Recognition of Trichonephila GrpE by a helical minibinder

The target was the nucleotide exchange factor GrpE from Trichonephila, in a sequence that may represent only one domain of the protein. Its site lay mainly along two helical stretches and the loop between them, and presented a mixture of hydrophobic, polar and charged side chains.

Target sequence: MSNKPDENEVSKAHLDAKEQEIELEAVKKHCEEQQDFNKELKANTDRKGEVIGKAKENIRQYKKRLELETDDIELCSGIT

The starting design was a 90-residue minibinder that met this site with its first two helices.

Starting sequence: MSKKELIRFFLELELDFMQELVDILEKEDAESEIAAYLIIKLNERFNEKFLEIFENPDDINEEEVAKEFSEIFSGVMKEYKEIKKRKALH

Modelled complex:
């Protein structure tokens, strides 16, 4: 006999907790990606153009990620 | 503003400060070791702040965080200026 709690109330609280967990994981992943970038930059400090170029590329990829999230989730709600 | 909208706002703010640092370092033709050091430091300070903010997400004050990001950027720029002064004495 399976456990049968109050489905509506438990389900809603479960979804709210899941959403918050997803938001926290996204921040953690961002921090991990920037830590990986820092290690890459450290390994390539010997040439001036490569440091600036890698930093510019990291920023460009980061901008692109932010634009995709915006398009998919909030700015895609409408053309005003 | 939802927590998700706040996260995106702060990520965009971080991006703006990172872009500004990189543009300044490029314009001033900073040495690669100095540029790497400052870029890494700014990135590490922002990461620390992100983790701090999102350990207590219900206490997020948008204006206070923006001020703290600006102070982090200003601190890194102050260190850059001090590095330049020391090198100029040689």
């Amino acid at each position: 006999m399976s456990n049968k709690p109050d489905e509506n109330e438990v389900s809603k609280a479960h979804l709210d907790a899941k959403e918050q967990e997803i938001e926290l994981e996204a921040v953690k992943k961002h921090c991990e990606e920037q830590q990986d970038f820092n290690k890459e930059l450290k390994a390539n400090t010997d040439r001036k153009g490569e440091v600036i170029g890698k930093a510019k590329e990291n920023i460009r990829q980061y901008k692109k990620r932010l634009e995709l999230e915006t398009d998919d989730i909030e700015l895609c709600s409408g053309i005003t | 503003m939802s927590k998700k909208e706040l996260i995106r706002f702060f990520l965009e703010l971080e991006l703006d400060f990172m872009q500004e640092l990189v543009d300044i370092l490029e314009k001033e033709d900073a040495e690669s070791e100095i540029a790497a050091y400052l870029i890494i430091k700014l990135n590490e300070r922002f990461n620390e702040k992100f983790l701090e903010i999102f350990e207590n997400p219900d206490d997020i004050n948008e204006e206070e965080v923006a001020k703290e990001f600006s102070e982090i950027f200003s601190g890194v720029m102050k260190e850059y200026k001090e590095i330049k002064k020391r090198k100029a004495l040689h």

All structures and effects described here were computed, and none was measured by experiment. Each candidate was made by mutating the current lead, initially the starting design, and was compared with it.

The first candidate carried glutamine in place of Leu15 and tyrosine in place of Ile40, and as a result predicted affinity fell sharply. Leu15 had packed against the target's Ile59, Tyr62 and Lys63, and Ile40 against its Asn38, Leu41 and Lys42. No reliable model of the new complex emerged. A polar amide at one hydrophobic contact or a bulky ring at the other could have been responsible, and the candidate was dropped.

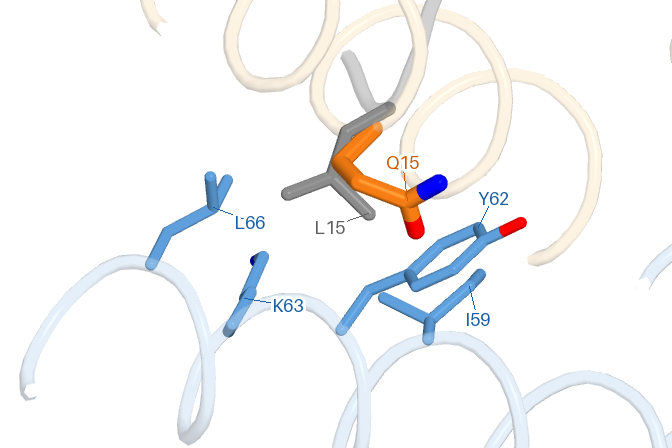
Glutamine in place of Leu15 near the target's Ile59, Tyr62, Lys63 and Leu66, with the old side chain gray, the new one orange and target residues blue. Here and below, any dashes link polar atoms that lie close in one sampled model; the discussion ignores those that don't recur across predictions.

Phenylalanine in place of Val22, tyrosine in place of Glu31 and aspartate in place of Ala36, compared with the current lead, produced far looser predicted binding. Val22 had sat against the target's Ile52, Ala55 and Ile59, and Ala36 against its Leu41, Thr45 and Val51, while Glu31 only grazed its Lys48. The mutant could not be placed with confidence. Crowding at position 22 or a buried charge at position 36 was a plausible cause, though neither was tested alone.

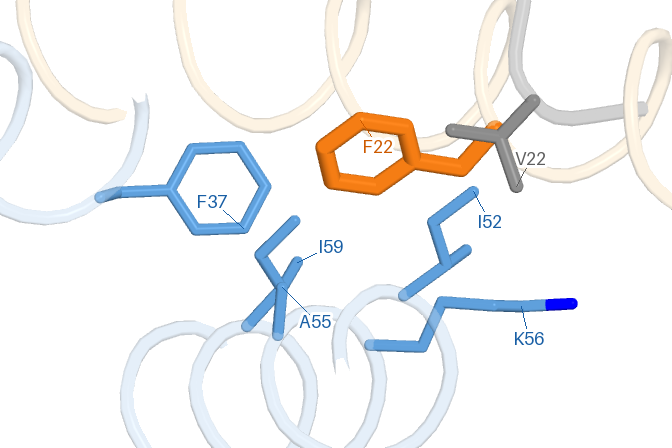
Phenylalanine in place of Val22, with the target's Phe37, Ile52, Ala55, Lys56 and Ile59.

With aspartate in place of Glu14, modelled binding appeared greatly diminished. The glutamate had made hydrogen bonds to the target's His30 and Tyr62 and had also lain against the tyrosine. With aspartate, the binding arrangement became uncertain. Since this mutation kept the charge and removed only a methylene group, the position probably needed a side chain long enough to reach its partners.

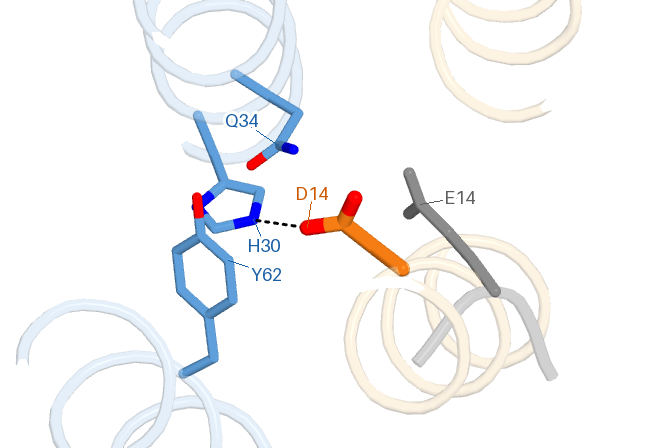
Aspartate in place of Glu14, with the target's His30, Gln34 and Tyr62.

Next came lysine in place of Ser2, methionine in place of Ile39 and lysine in place of Ile40. Together they hurt predicted binding severely. Ser2 had no regular partner, but both isoleucines had packed on the target's Leu41. No dependable structure showed what replaced those contacts. A lysine at position 40 might have been repelled by the target's Lys42, although the other mutations could not be excluded.

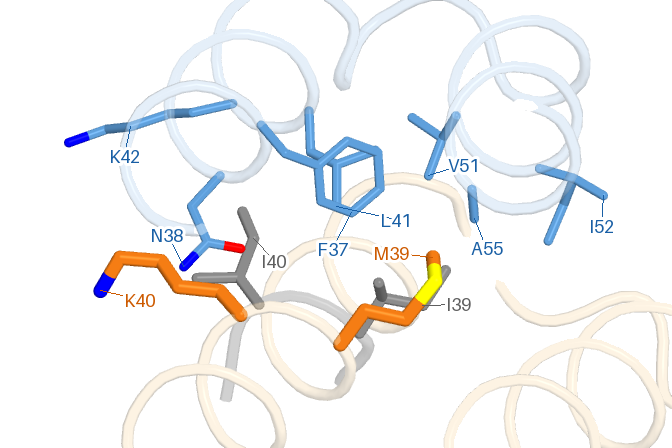
Methionine in place of Ile39 and lysine in place of Ile40, with target residues including Phe37, Asn38, Leu41 and Lys42.

Owing to asparagine in place of Leu11 and leucine in place of Ile40, the complex was predicted to weaken. Leu11 had nestled among the target's His30, Tyr62 and Leu66, with a backbone hydrogen bond to Tyr62. Again no trustworthy arrangement was found. Asparagine would offer that patch little nonpolar surface, but the altered branching at position 40 might also have mattered. The starting design remained the current lead.

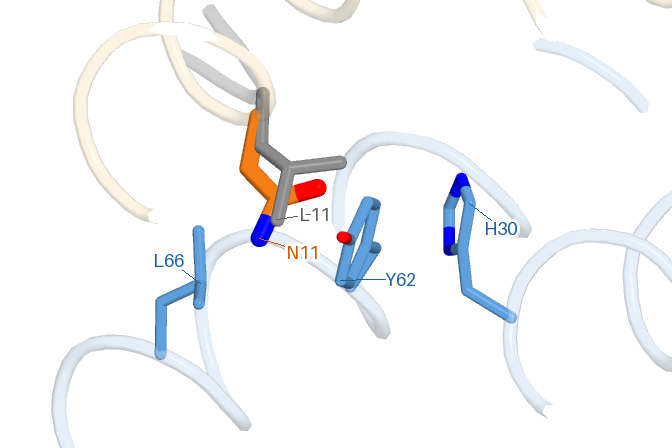
Asparagine in place of Leu11, with the target's His30, Tyr62 and Leu66.

With threonine in place of Asn43, predicted affinity held. The asparagine had formed hydrogen bonds with the target's Gln34 and Asn38, whereas the shorter threonine scarcely reached either. Those bonds evidently contributed little on balance, perhaps because water can satisfy such amides about as well. The mutation was not kept.

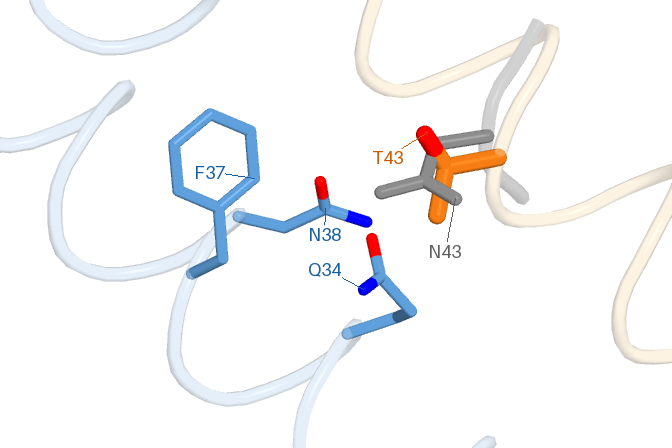
Threonine in place of Asn43, with the target's Gln34, Phe37 and Asn38.

Phenylalanine in place of Leu11, glutamine in place of Glu33 and isoleucine in place of Asn47 produced looser computed binding than the current lead. Phe11 kept the target's Tyr62 and Leu66 but exchanged His30 for Val27 and Arg65. Ile47 packed on the target's Cys31, Gln34 and Gln35 without the asparagine's hydrogen bond to the Cys31 backbone, and Gln33 found no steady partner. The binder shifted, bringing its Phe10 onto the target but costing Glu14 both its hydrogen bonds. The new packing apparently failed to repay that displacement, which could not be assigned to one mutation.

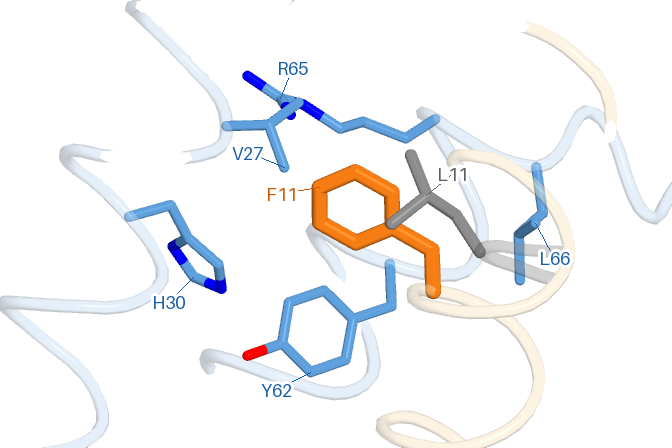
Phenylalanine in place of Leu11, with the target's Val27, His30, Tyr62, Arg65 and Leu66.

In the presence of arginine in place of Lys3, modelled binding appeared enhanced. The lysine had only brushed the target's Gln20 and Glu23, while the arginine settled against Gln20. Its broad guanidinium group probably offered more contact surface with the same positive charge. Although the binder's Asn43 lost its packing on the target's Gln34, this candidate became the current lead.

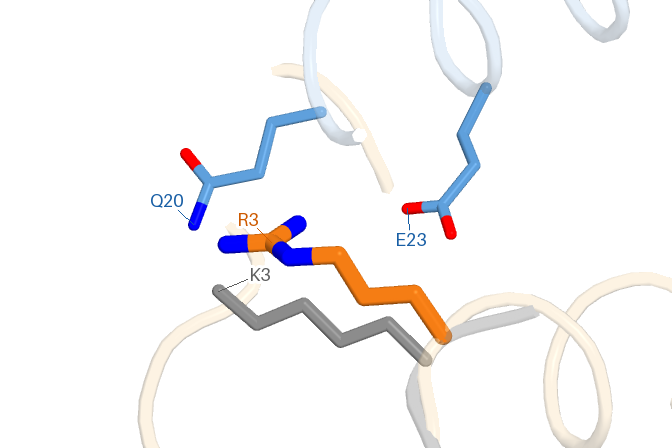
Arginine in place of Lys3, with the target's Gln20 and Glu23.

Aspartate in place of Glu26 followed, and it made no real difference to predicted binding. Like the glutamate, it packed on the target's Ile52 and formed a salt bridge with Lys56, and it also lay against that lysine. The flexible partner could presumably accommodate a shorter acid, in contrast to the rings facing position 14. The current lead was unchanged.

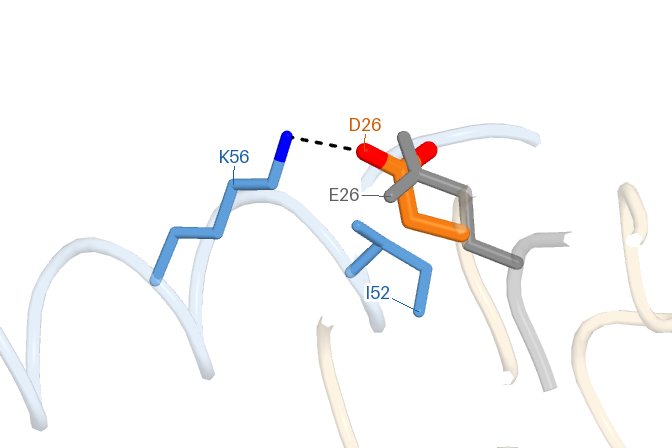
Aspartate in place of Glu26, with the target's Ile52 and Lys56.

Owing to arginine in place of both Lys4 and Ile7, together with aspartate in place of Glu26, the modelled complex strengthened. Lys4 had merely packed on the target's Glu23, and Arg4 added a salt bridge to it. Ile7 had touched the target's Glu23 and Val27, whereas Arg7 lay along Ala26 and Val27 and paired with both Glu23 and Glu69. Asp26 retained the bridge to the target's Lys56. Because that mutation had been neutral alone, the gain probably came from one or both arginines meeting an acidic patch. All three mutations entered the current lead.

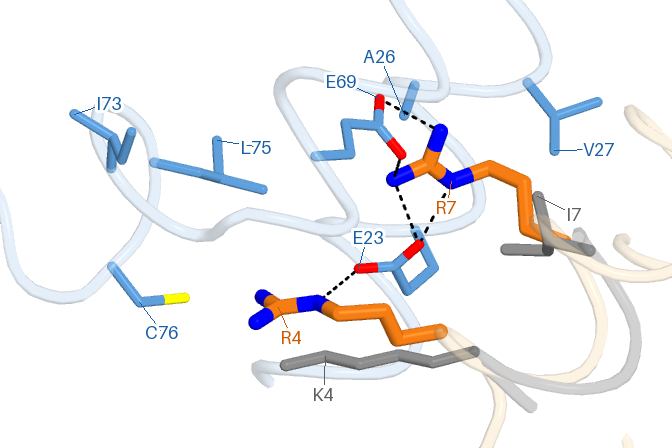
Arginine in place of Ile7 and of Lys4, with target residues including Glu23, Ala26, Val27 and Glu69.

As a result of isoleucine in place of Asp26, predicted affinity decreased. Packing on the target's Ile52 survived, but the salt bridge to Lys56 did not, and the binder's Val22 lost touch with Ala55 and Lys56. Since either acid had served here, the negative charge seemed to matter more than length or hydrophobicity. Asp26 was retained.

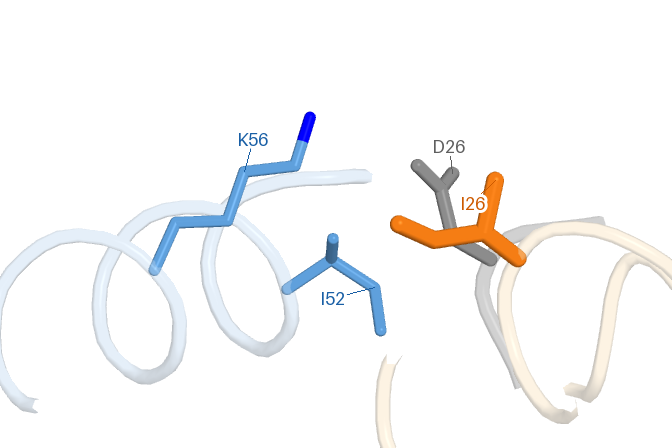
Isoleucine in place of Asp26, with the target's Ile52 and Lys56.

Glutamate in place of Asn47 and phenylalanine in place of Pro57, compared with the current lead, produced equivalent predicted binding. Glu47 gave up the hydrogen bond to the target's Cys31 backbone and packed on Cys31 and Gln34, while Phe57 made no lasting contact. Elsewhere the binder's Leu51 and Phe54 gained packing, and its Glu14 lost the target's Tyr62. These changes may have balanced, and neither mutation was adopted.

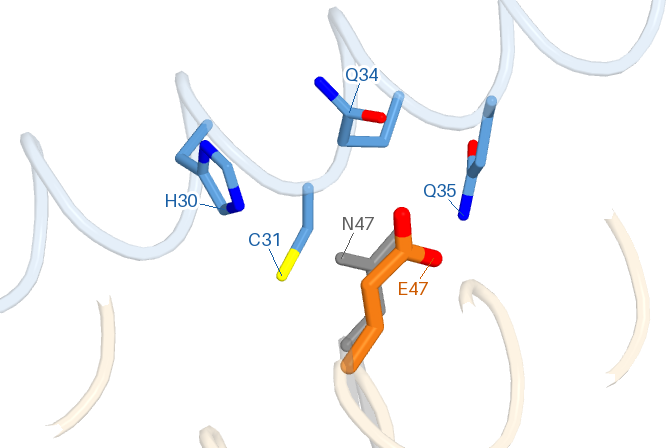
Glutamate in place of Asn47, with the target's His30, Cys31, Gln34 and Gln35.

With arginine in place of Lys27 and aspartate in place of Ser32, computed binding appeared unaffected. Position 27 engaged the target in neither form. Ser32 had made a hydrogen bond to the backbone of the target's Thr45, whereas Asp32 bonded to the backbone of Gly49, Glu50 and Val51 and packed on Thr45, Lys48 and Val51. A carboxylate suits exposed backbone amides, but the cost of stripping away its water may have cancelled the benefit. The current lead stood.

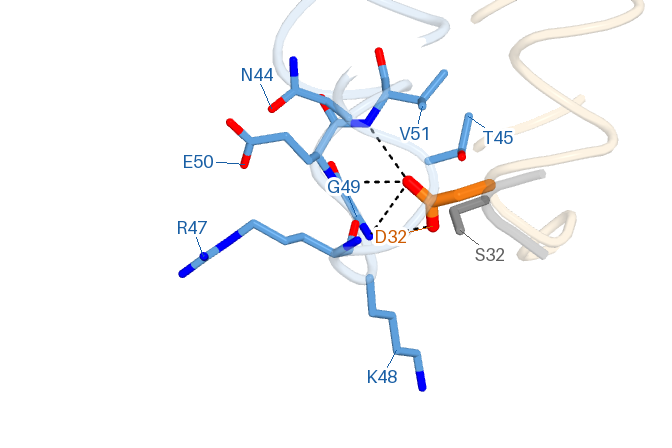
Aspartate in place of Ser32, with target residues including Thr45, Lys48, Gly49, Glu50 and Val51.

Another candidate combined lysine in place of Glu14 with glutamate in place of Gln19. The pair helped predicted binding. Lys14 kept a hydrogen bond to the target's His30 but let go of Tyr62, as did the binder's Leu11. Glu19 preserved the glutamine's packing on the target's Ile59 and added a salt bridge to Lys63, which the binder's Asp16 now also engaged. This charge pairing plausibly explained the gain, although the mutations were not separated. That lysine was tolerated where aspartate was not suggested that reach mattered more than charge at position 14. Both mutations were carried into the current lead.

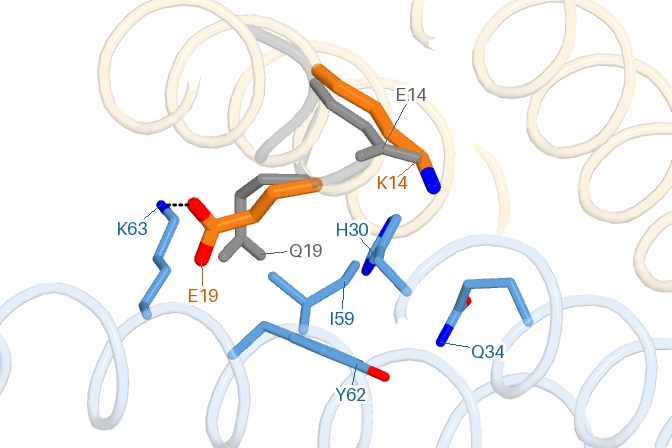
Lysine in place of Glu14 and glutamate in place of Gln19, with the target's His30, Gln34, Ile59, Tyr62 and Lys63.

With phenylalanine in place of Leu15 and aspartate in place of Ser32, the complex was predicted to remain as stable as before. Phe15 kept the leucine's contacts with the target's Ile59, Tyr62 and Lys63 and extended to His30. Asp32 traded the serine's hydrogen bond, by then made to the backbone of the target's Arg47, for one to that of Gly49. Position 15 seemed to have room for a larger hydrophobic group, but the pair brought no advantage and was set aside.

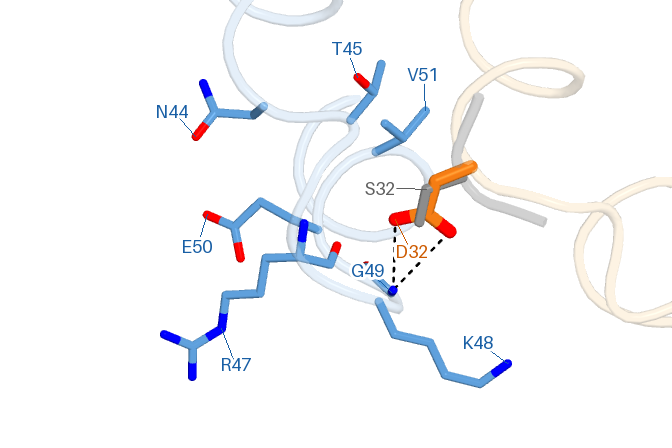
Aspartate in place of Ser32, with target residues including Thr45, Arg47, Lys48, Gly49 and Val51.

With phenylalanine in place of Glu19, alanine in place of Ile40 and glutamate in place of Phe50, predicted affinity held. Phe19 stayed on the target's Ile59 but could not pair with Lys63, and Glu50 largely withdrew from Val27 and His30. Ala40 lost the target's Leu41, kept Asn38 and Lys42, and made a backbone hydrogen bond to Asn38. The binder's Ala36 came against Leu41 and Lys42, so the helix may have settled closer, but the contacts did not fully explain why these losses were tolerated. The candidate was not adopted.

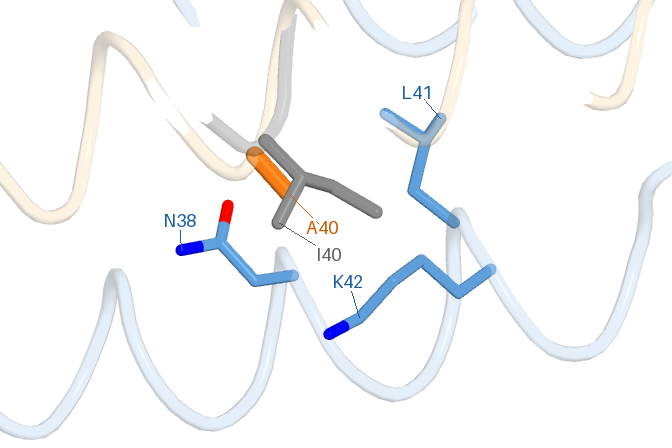
Alanine in place of Ile40, with the target's Asn38, Leu41 and Lys42.

The best design overall was therefore the lead carrying Arg3, Arg4, Arg7, Lys14, Glu19 and Asp26, all in the first helix. Its interface was modelled with confidence, and it was predicted to bind far better than the starting design.

Final sequence: MSRRELRRFFLELKLDFMEELVDILDKEDAESEIAAYLIIKLNERFNEKFLEIFENPDDINEEEVAKEFSEIFSGVMKEYKEIKKRKALH

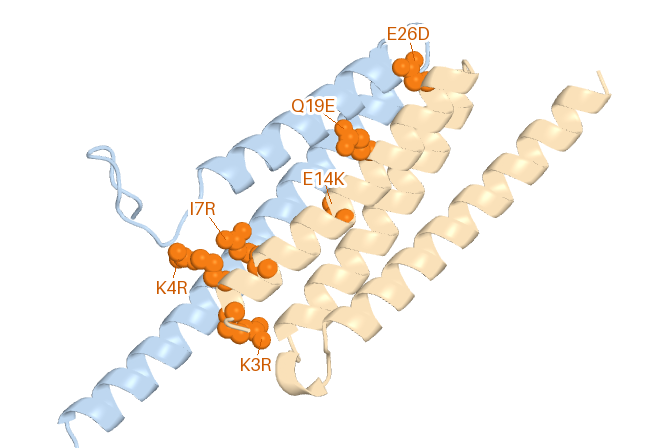
The whole final complex, with the target pale blue, the binder pale orange and the side chains that differ from the start as orange spheres.

For this target, the predictions favored a hydrophobic stripe bordered by complementary charges. The binder's Leu11, Leu15, Met18 and Val22 covered the target surface formed by Ile52, Ala55, Ile59, Tyr62 and Leu66. Arginines at binder positions 3, 4 and 7 suited the region around the target's Gln20, Glu23 and Glu69. An acid of either length at position 26 suited its Lys56, and glutamate at position 19 paired with its Lys63, though that bridge did not appear indispensable. Position 14 called for a long polar side chain able to reach the target's His30. The second helix contributed packing through Ala36, Ile39 and Ile40, and tolerated changes at positions 32, 43, 47 and 50 without gain.

The clearest things to avoid, by these predictions, were shortening residue 14 to aspartate and replacing the acid at position 26 with a hydrophobic residue. Polar residues at positions 11, 15 and 36, aromatic rings at 11 and 22, and tyrosine, lysine or leucine at 40 were also suspect, but each had been seen only alongside other mutations.